Changes to a minibinder against a Bacteroidales site-specific integrase

The target is a site-specific integrase from Bacteroidales.

Target sequence: METILFFIKRKKLLKDGTASIFVRVTFGKLSAEVATGKSVLPSQWVATKGRAKGNTLKTKQVNAFLDQLDYTLHDLTLQIQREGKQVSAKEILNRYKNLNVPKIGILALYAEHNQEQKELVGISVALGTYKRHETSMKLFQEFLMFKYKAKDIPVNEVDVDMLKKYQHYLMTVRHNNNNTTVKYLRNLGKVLNMAVVKYNHPR

Starting binder sequence: SDKKFMKLSEEDKEDIREGGKEFDSRLKKKGYSKKERKEALKEFVKILAGIMSGEDPDEVELDNPSLRELVMYVISEIQQ

Predicted starting complex, target first:
Amino acid sequence: METILFFIKRKKLLKDGTASIFVRVTFGKLSAEVATGKSVLPSQWVATKGRAKGNTLKTKQVNAFLDQLDYTLHDLTLQIQREGKQVSAKEILNRYKNLNVPKIGILALYAEHNQEQKELVGISVALGTYKRHETSMKLFQEFLMFKYKAKDIPVNEVDVDMLKKYQHYLMTVRHNNNNTTVKYLRNLGKVLNMAVVKYNHPR
Amino acid sequence: SDKKFMKLSEEDKEDIREGGKEFDSRLKKKGYSKKERKEALKEFVKILAGIMSGEDPDEVELDNPSLRELVMYVISEIQQ
């Protein structure tokens, strides 16, 4: 059963004199913590209750958020269990951090990018540039099938480790030289940056 | 020891004292003896003072480390 602790770090104040509120989740013998994105004046924090005191609009809103967060973390624990996965404090919090991230697939986003490029052909994009973006998407699609047996994956699952594996795949399986490999990684990076700009992904 | 507690503001000390009453009440309802509650309360104070001082709750030095799980569980219960 998970346990949840809300706390502030009194030595790390923000510019407005408030402290960030953190949540710590413990499951078994392991714990993990993350900032909640909310803050409170230290003088208004009741550490033993994990809530703000007083009746201002700000303190009421913080407390309502923390009540909902407690419920959400319990629900995420149940979701992990229903998926047949092992529960850990880190996995609960990883899901919390990604809760509002759209589940758009990286290849779906890549296709959107390439469609935008296609529409600019003859205006500000050369035909060859568009075709290279199509080739870049196909190569990543083939990598996902090769390594993960996947037709697509959520953008938030493309991490540094996956990018290193893609680089290795391009050089060893596809026999690309370093310059060509860098170009494909750069093209994928543009699509990942599009996710940050358009969909508020935390990368 | 209790050095971290003594360095706390009077407001933070009062938070711990008020919370300690709730902590003791919950242990009493769970069937813990007066002796057991006194021992757990000492560790409760250390853990909260440590948290307020910026320490990791799992690394706060306790006189009886076997009580850490119980104390953290009850704190979490109080925060709900």

All structures and effects on binding are a model's predictions, presumably reasonable guesses but not measurements.

The first variant puts glutamate in place of the binder's Asp12 and lysine in place of Gly19, both in helix 2. Asp12 forms a salt bridge with the target's Arg10, and Gly19 grazes its Thr48. The pair is predicted to be very damaging. No reliable bound structure emerges, and either the longer acid or the bulk added beside Thr48 could be responsible.

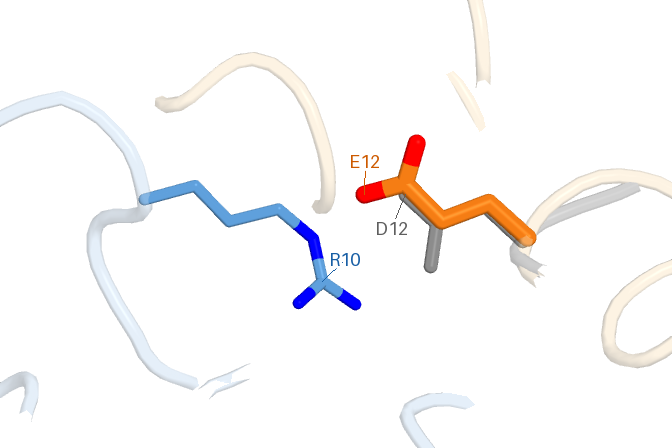
Glutamate in place of Asp12 near the target's Arg10, overlaid on the earlier pose, with the old side chain gray, the new one orange and the target blue. Here and below, any dashes link polar atoms that lie close in one sampled model; the description keeps to bonds found in a majority of the models.

Back on the starting design, asparagine goes in place of Asp12, the partner of the target's Arg10. This variant ranks lower and cannot be placed with confidence. Asparagine has a similar shape but no charge, so this design probably relies on the salt bridge.

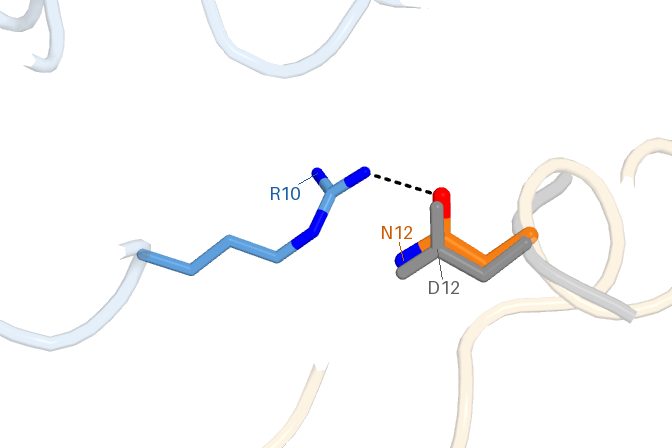
Asparagine in place of Asp12, with the target's Arg10.

Next come tyrosine in place of Phe5 and phenylalanine in place of Met52. Phe5, in helix 1, has no lasting contact with the target, while Met52, in helix 3, rests against the target's Ala47. Together they are expected to enhance affinity, and both are kept. Phe52 lies against Arg10 as well as Ala47, and its backbone hydrogen-bonds with that of Arg10 and Lys11. The binder's Asp15 gains a salt bridge to Arg10 but loses some of its hold on Val46 through Thr48. Tyr5 makes no steady contact, so the broad ring of Phe52 is the likelier cause, though the two are not tested apart.

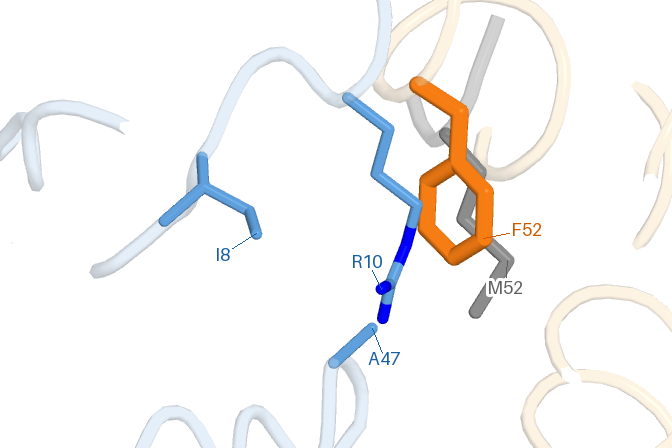
Phenylalanine in place of Met52, with the target's Ile8, Arg10 and Ala47.

Also in helix 3, phenylalanine is tried in place of Leu48, which now only brushes the target's Ala47 and Thr48. The result is expected to be a much stronger binder and becomes the best design so far. Phe48 packs against both residues, and the binder's Asp15 settles back onto Val46 and Ala47. The larger ring probably fills space that leucine leaves open. Asp12 loses its salt bridge to Arg10, which suggests that this pairing is now dispensable.

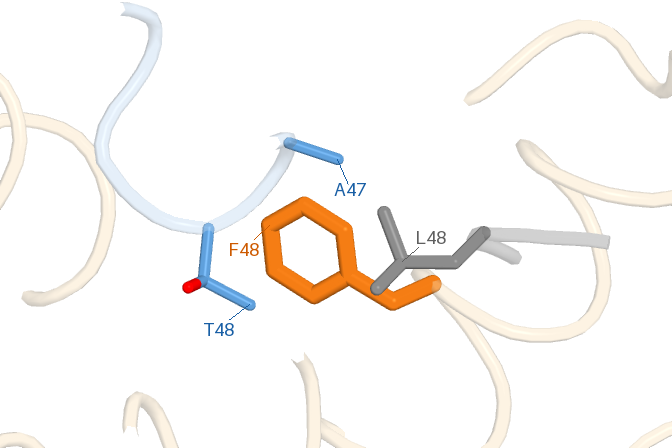
Phenylalanine in place of Leu48, with the target's Ala47 and Thr48.

The next variant has glutamate in place of Asp58 and tryptophan in place of Tyr73. From a loop, Asp58 forms a salt bridge with the target's Arg24 and a hydrogen bond with Ser31; Tyr73, in helix 4, lies on Thr3. The variant ranks far lower than the best design so far. Glu58 trades its partners for a hydrogen bond to Thr26, while Trp73 covers Met1 and Thr3. The longer acid may overshoot Arg24, but the tryptophan could share the blame.

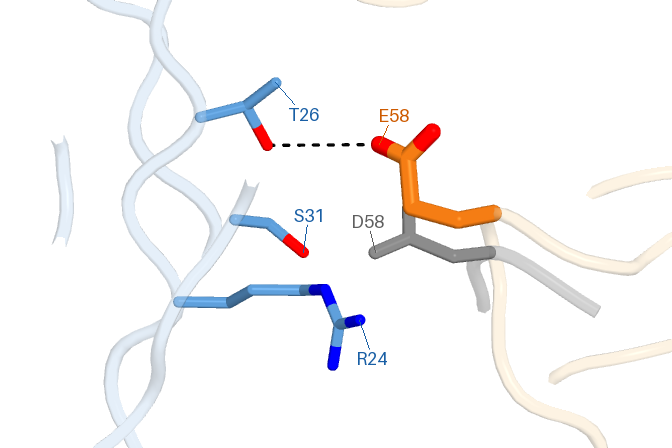
Glutamate in place of Asp58, with the target's Arg24, Thr26 and Ser31.

Phenylalanine then goes in place of Ser76, a helix 4 residue that touches the target's Thr3 and hydrogen-bonds to the backbone of Ile4. This is expected to reduce affinity. The ring contacts Thr3 and Ile4, but the hydrogen bond is gone, as is one between the binder's Gln80 and the target's His74. A small hydroxyl seems to suit this strand's exposed backbone better than a bulky nonpolar group.

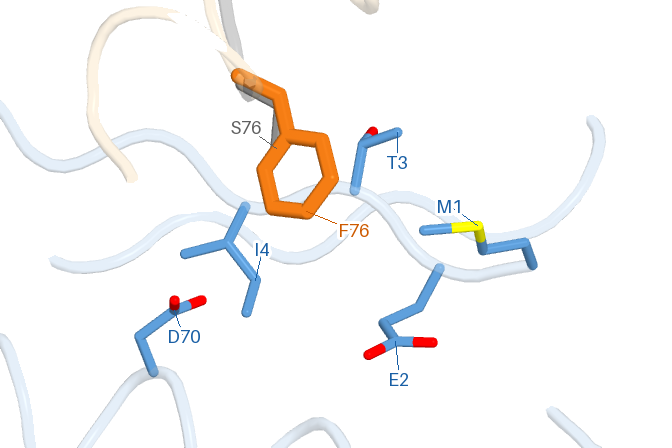
Phenylalanine in place of Ser76, with the target's Met1 through Ile4 and Asp70.

In the loop after helix 3, glutamine is put in place of Gly54, which lightly touches the target's Lys11. The change is predicted to be severely damaging. The binder adopts a different pose, in which Gln54 finds no stable partner. The loop may need a backbone shape that glycine takes easily and other residues resist.

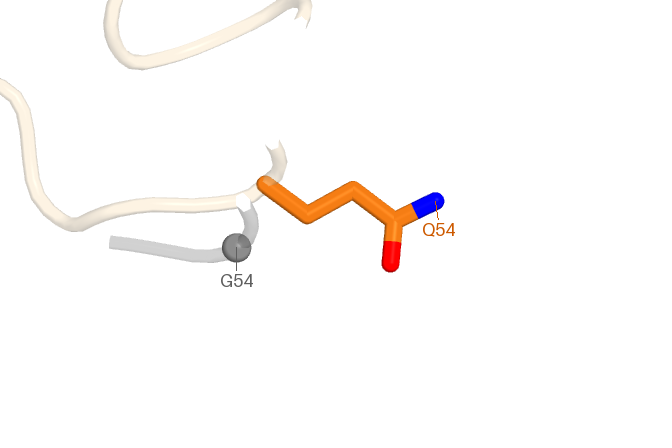
Glutamine in place of Gly54, with the old binder overlaid on the new pose and no target residue near enough to draw.

Methionine in place of Glu69 alters a helix 4 position with no consistent target contact. It is predicted to be advantageous and joins the best design so far. Met69 only skims the target's Gly28, so the contacts do little to explain the gain.

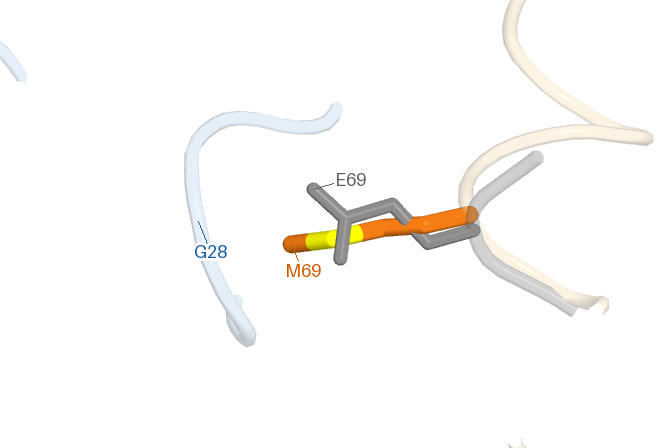
Methionine in place of Glu69, with the target's Gly28.

Further along that helix, phenylalanine is tried in place of Tyr73, which now sits against the target's Met1 and Thr3. The change is predicted to be tolerated, ranking about level, and tyrosine stays. Phe73 keeps Thr3 but loses Met1, so the hydroxyl and that extra contact appear to add little.

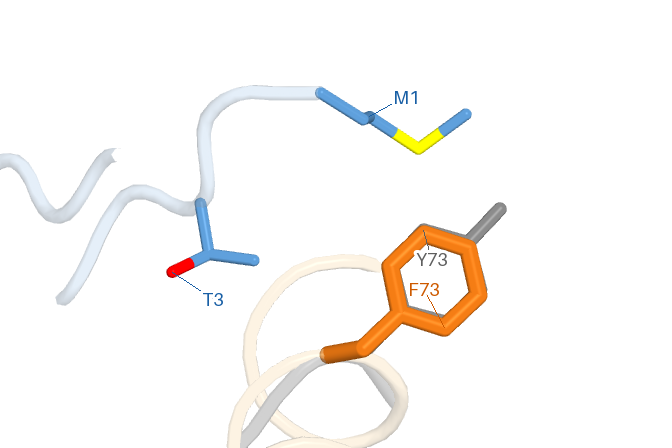
Phenylalanine in place of Tyr73, with the target's Met1 and Thr3.

Another variant combines serine in place of Gly19 with valine in place of Phe48. Gly19 is in slight contact with the target's Thr48, and Phe48 covers Ala47 and Thr48. A much weaker binder is expected, and the model settles on no dependable pose. Valine is probably too short to fill the ring's space, although serine may also crowd Thr48.

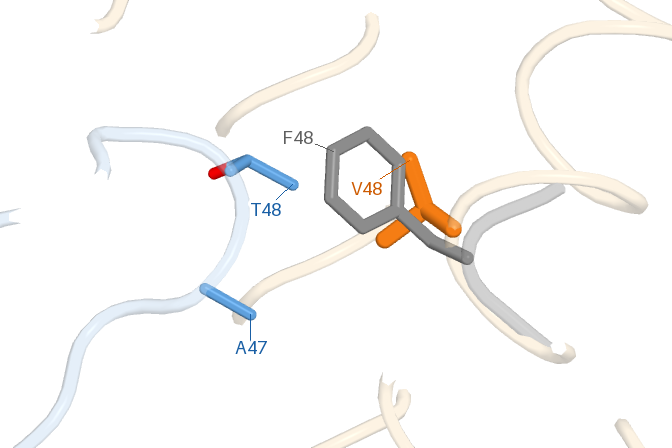
Valine in place of Phe48, overlaid on the earlier pose, with the target's Ala47 and Thr48.

Glutamate in place of Asp15 is then paired with valine in place of Phe52. Asp15 lies against the target's Val46 and Ala47 and hydrogen-bonds to the Ala47 and Thr48 backbone and the Thr48 side chain. Phe52 rests on Arg10 and Ala47. These changes are expected to reduce affinity sharply. Glu15 keeps its bonds to the target's backbone but loses the others to Thr48, and Val52 offers just a backbone hydrogen bond to Arg10. The binder's Phe44 also slips off Thr48. Both the longer acid and the missing ring could loosen this patch.

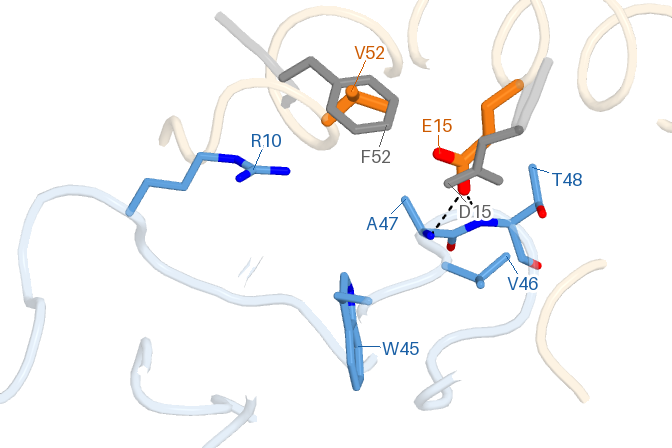
Glutamate in place of Asp15 and valine in place of Phe52, with the target's Arg10 and Trp45 through Thr48.

Tryptophan is next placed at Asp56, a loop residue that forms a salt bridge with the target's Arg24. The variant ranks much lower. Trp56 spreads over Leu5, Phe7 and Arg24, but the salt bridge disappears, and the binder's Pro57 and Asp58 lose their packing against Leu5 and Arg24 respectively. The added nonpolar contact apparently cannot make up for the lost charge pair and the disturbed loop.

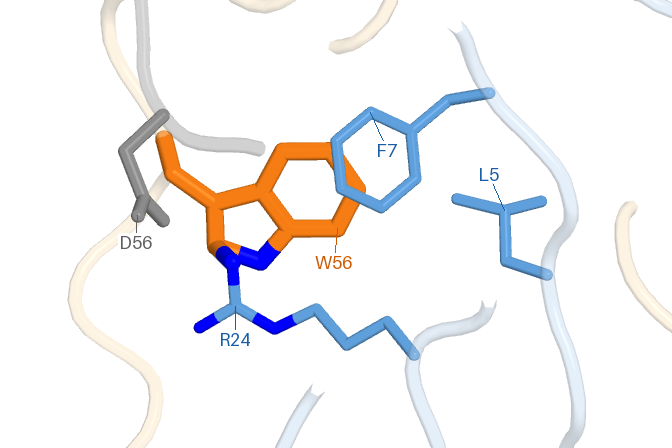
Tryptophan in place of Asp56, with the target's Leu5, Phe7 and Arg24.

Glutamine in place of Phe48 swaps the ring lying over the target's Ala47 and Thr48 for an amide. This is predicted to be highly damaging, and no convincing complex forms. Together with the leucine and valine results, it suggests that the position needs a large nonpolar surface.

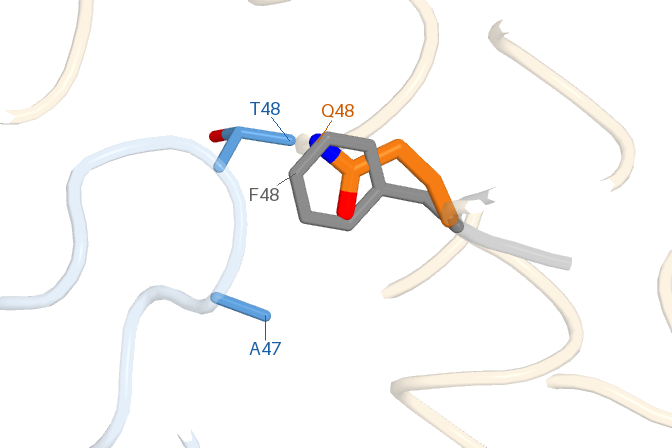
Glutamine in place of Phe48, with the target's Ala47 and Thr48.

Phenylalanine goes in place of Asp15, which hydrogen-bonds to the target's Ala47 and Thr48. The variant is expected to be a far weaker binder, and its placement is uncertain. A phenyl ring cannot take over the carboxylate's hydrogen bonds and may be too bulky here.

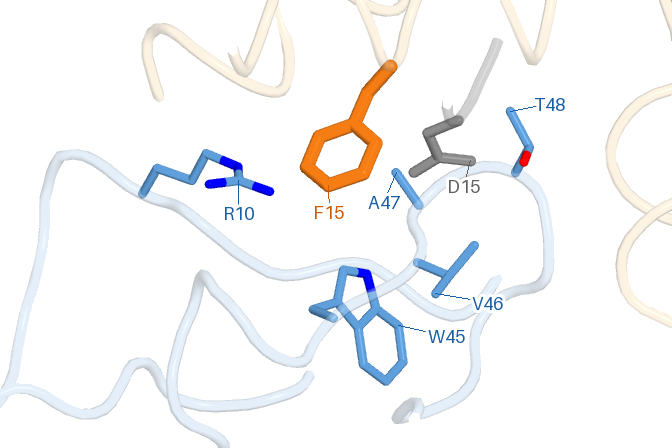
Phenylalanine in place of Asp15, with the target's Arg10 and Trp45 through Thr48.

At the binder's C-terminus, phenylalanine in place of Gln79 accompanies asparagine in place of Gln80. Gln79 hydrogen-bonds to the target's backbone at Phe6 and Ala47, lies against Lys49 and Gly50, and bonds to Arg51 through its own backbone. Gln80 hydrogen-bonds to His74. The pair ranks far lower, with no trustworthy pose. Losing the Gln79 amide plausibly leaves target backbone groups unpaired, though the shorter Asn80 may contribute.

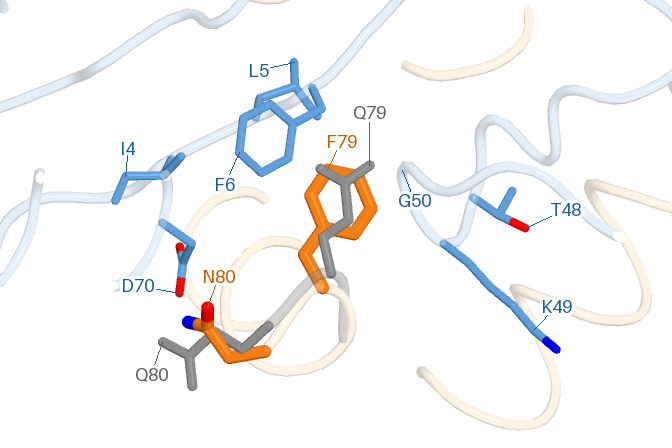
Phenylalanine in place of Gln79 and asparagine in place of Gln80, with the target's Ile4 through Phe6, Thr48 through Gly50, and Asp70.

The best design overall carries Tyr5, Phe48, Phe52 and Met69. It ranks far higher than the starting design, and its interface is predicted with confidence.

Final binder sequence: SDKKYMKLSEEDKEDIREGGKEFDSRLKKKGYSKKERKEALKEFVKIFAGIFSGEDPDEVELDNPSLRMLVMYVISEIQQ

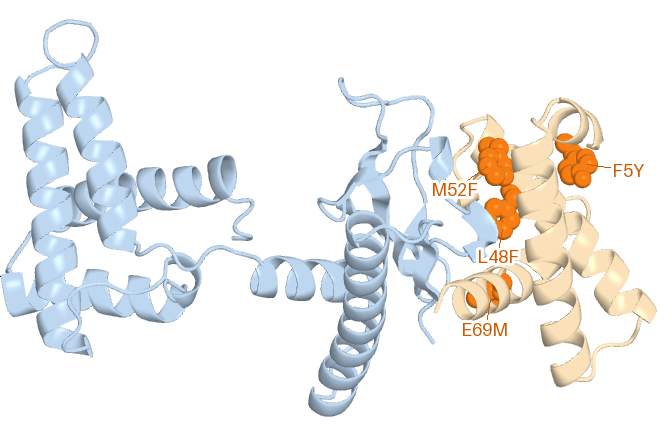
The final complex, with the target pale blue, the binder pale orange and the side chains that differ from the start as orange spheres.

Against this target, the predictions favor aromatic rings around its Ala47 and Thr48, most clearly at binder position 48 and probably at 52, with Phe44 alongside. They also favor short acids: Asp15 beside the target's Ala47 and Thr48, and Asp56 and Asp58 facing its Arg24. Along helix 4, the hydroxyl of Ser76 and the amide of Gln79 supply hydrogen bonds to the target's backbone. Tyrosine and phenylalanine serve about equally at 73, and methionine is preferred to glutamate at 69. The predictions argue against bulky rings at the hydrogen-bonding and salt-bridging positions, a small or polar residue at 48, and glutamine in place of Gly54. Lengthening the acids or adding a side chain at Gly19 also looks risky, although those changes are tested only in combination with others.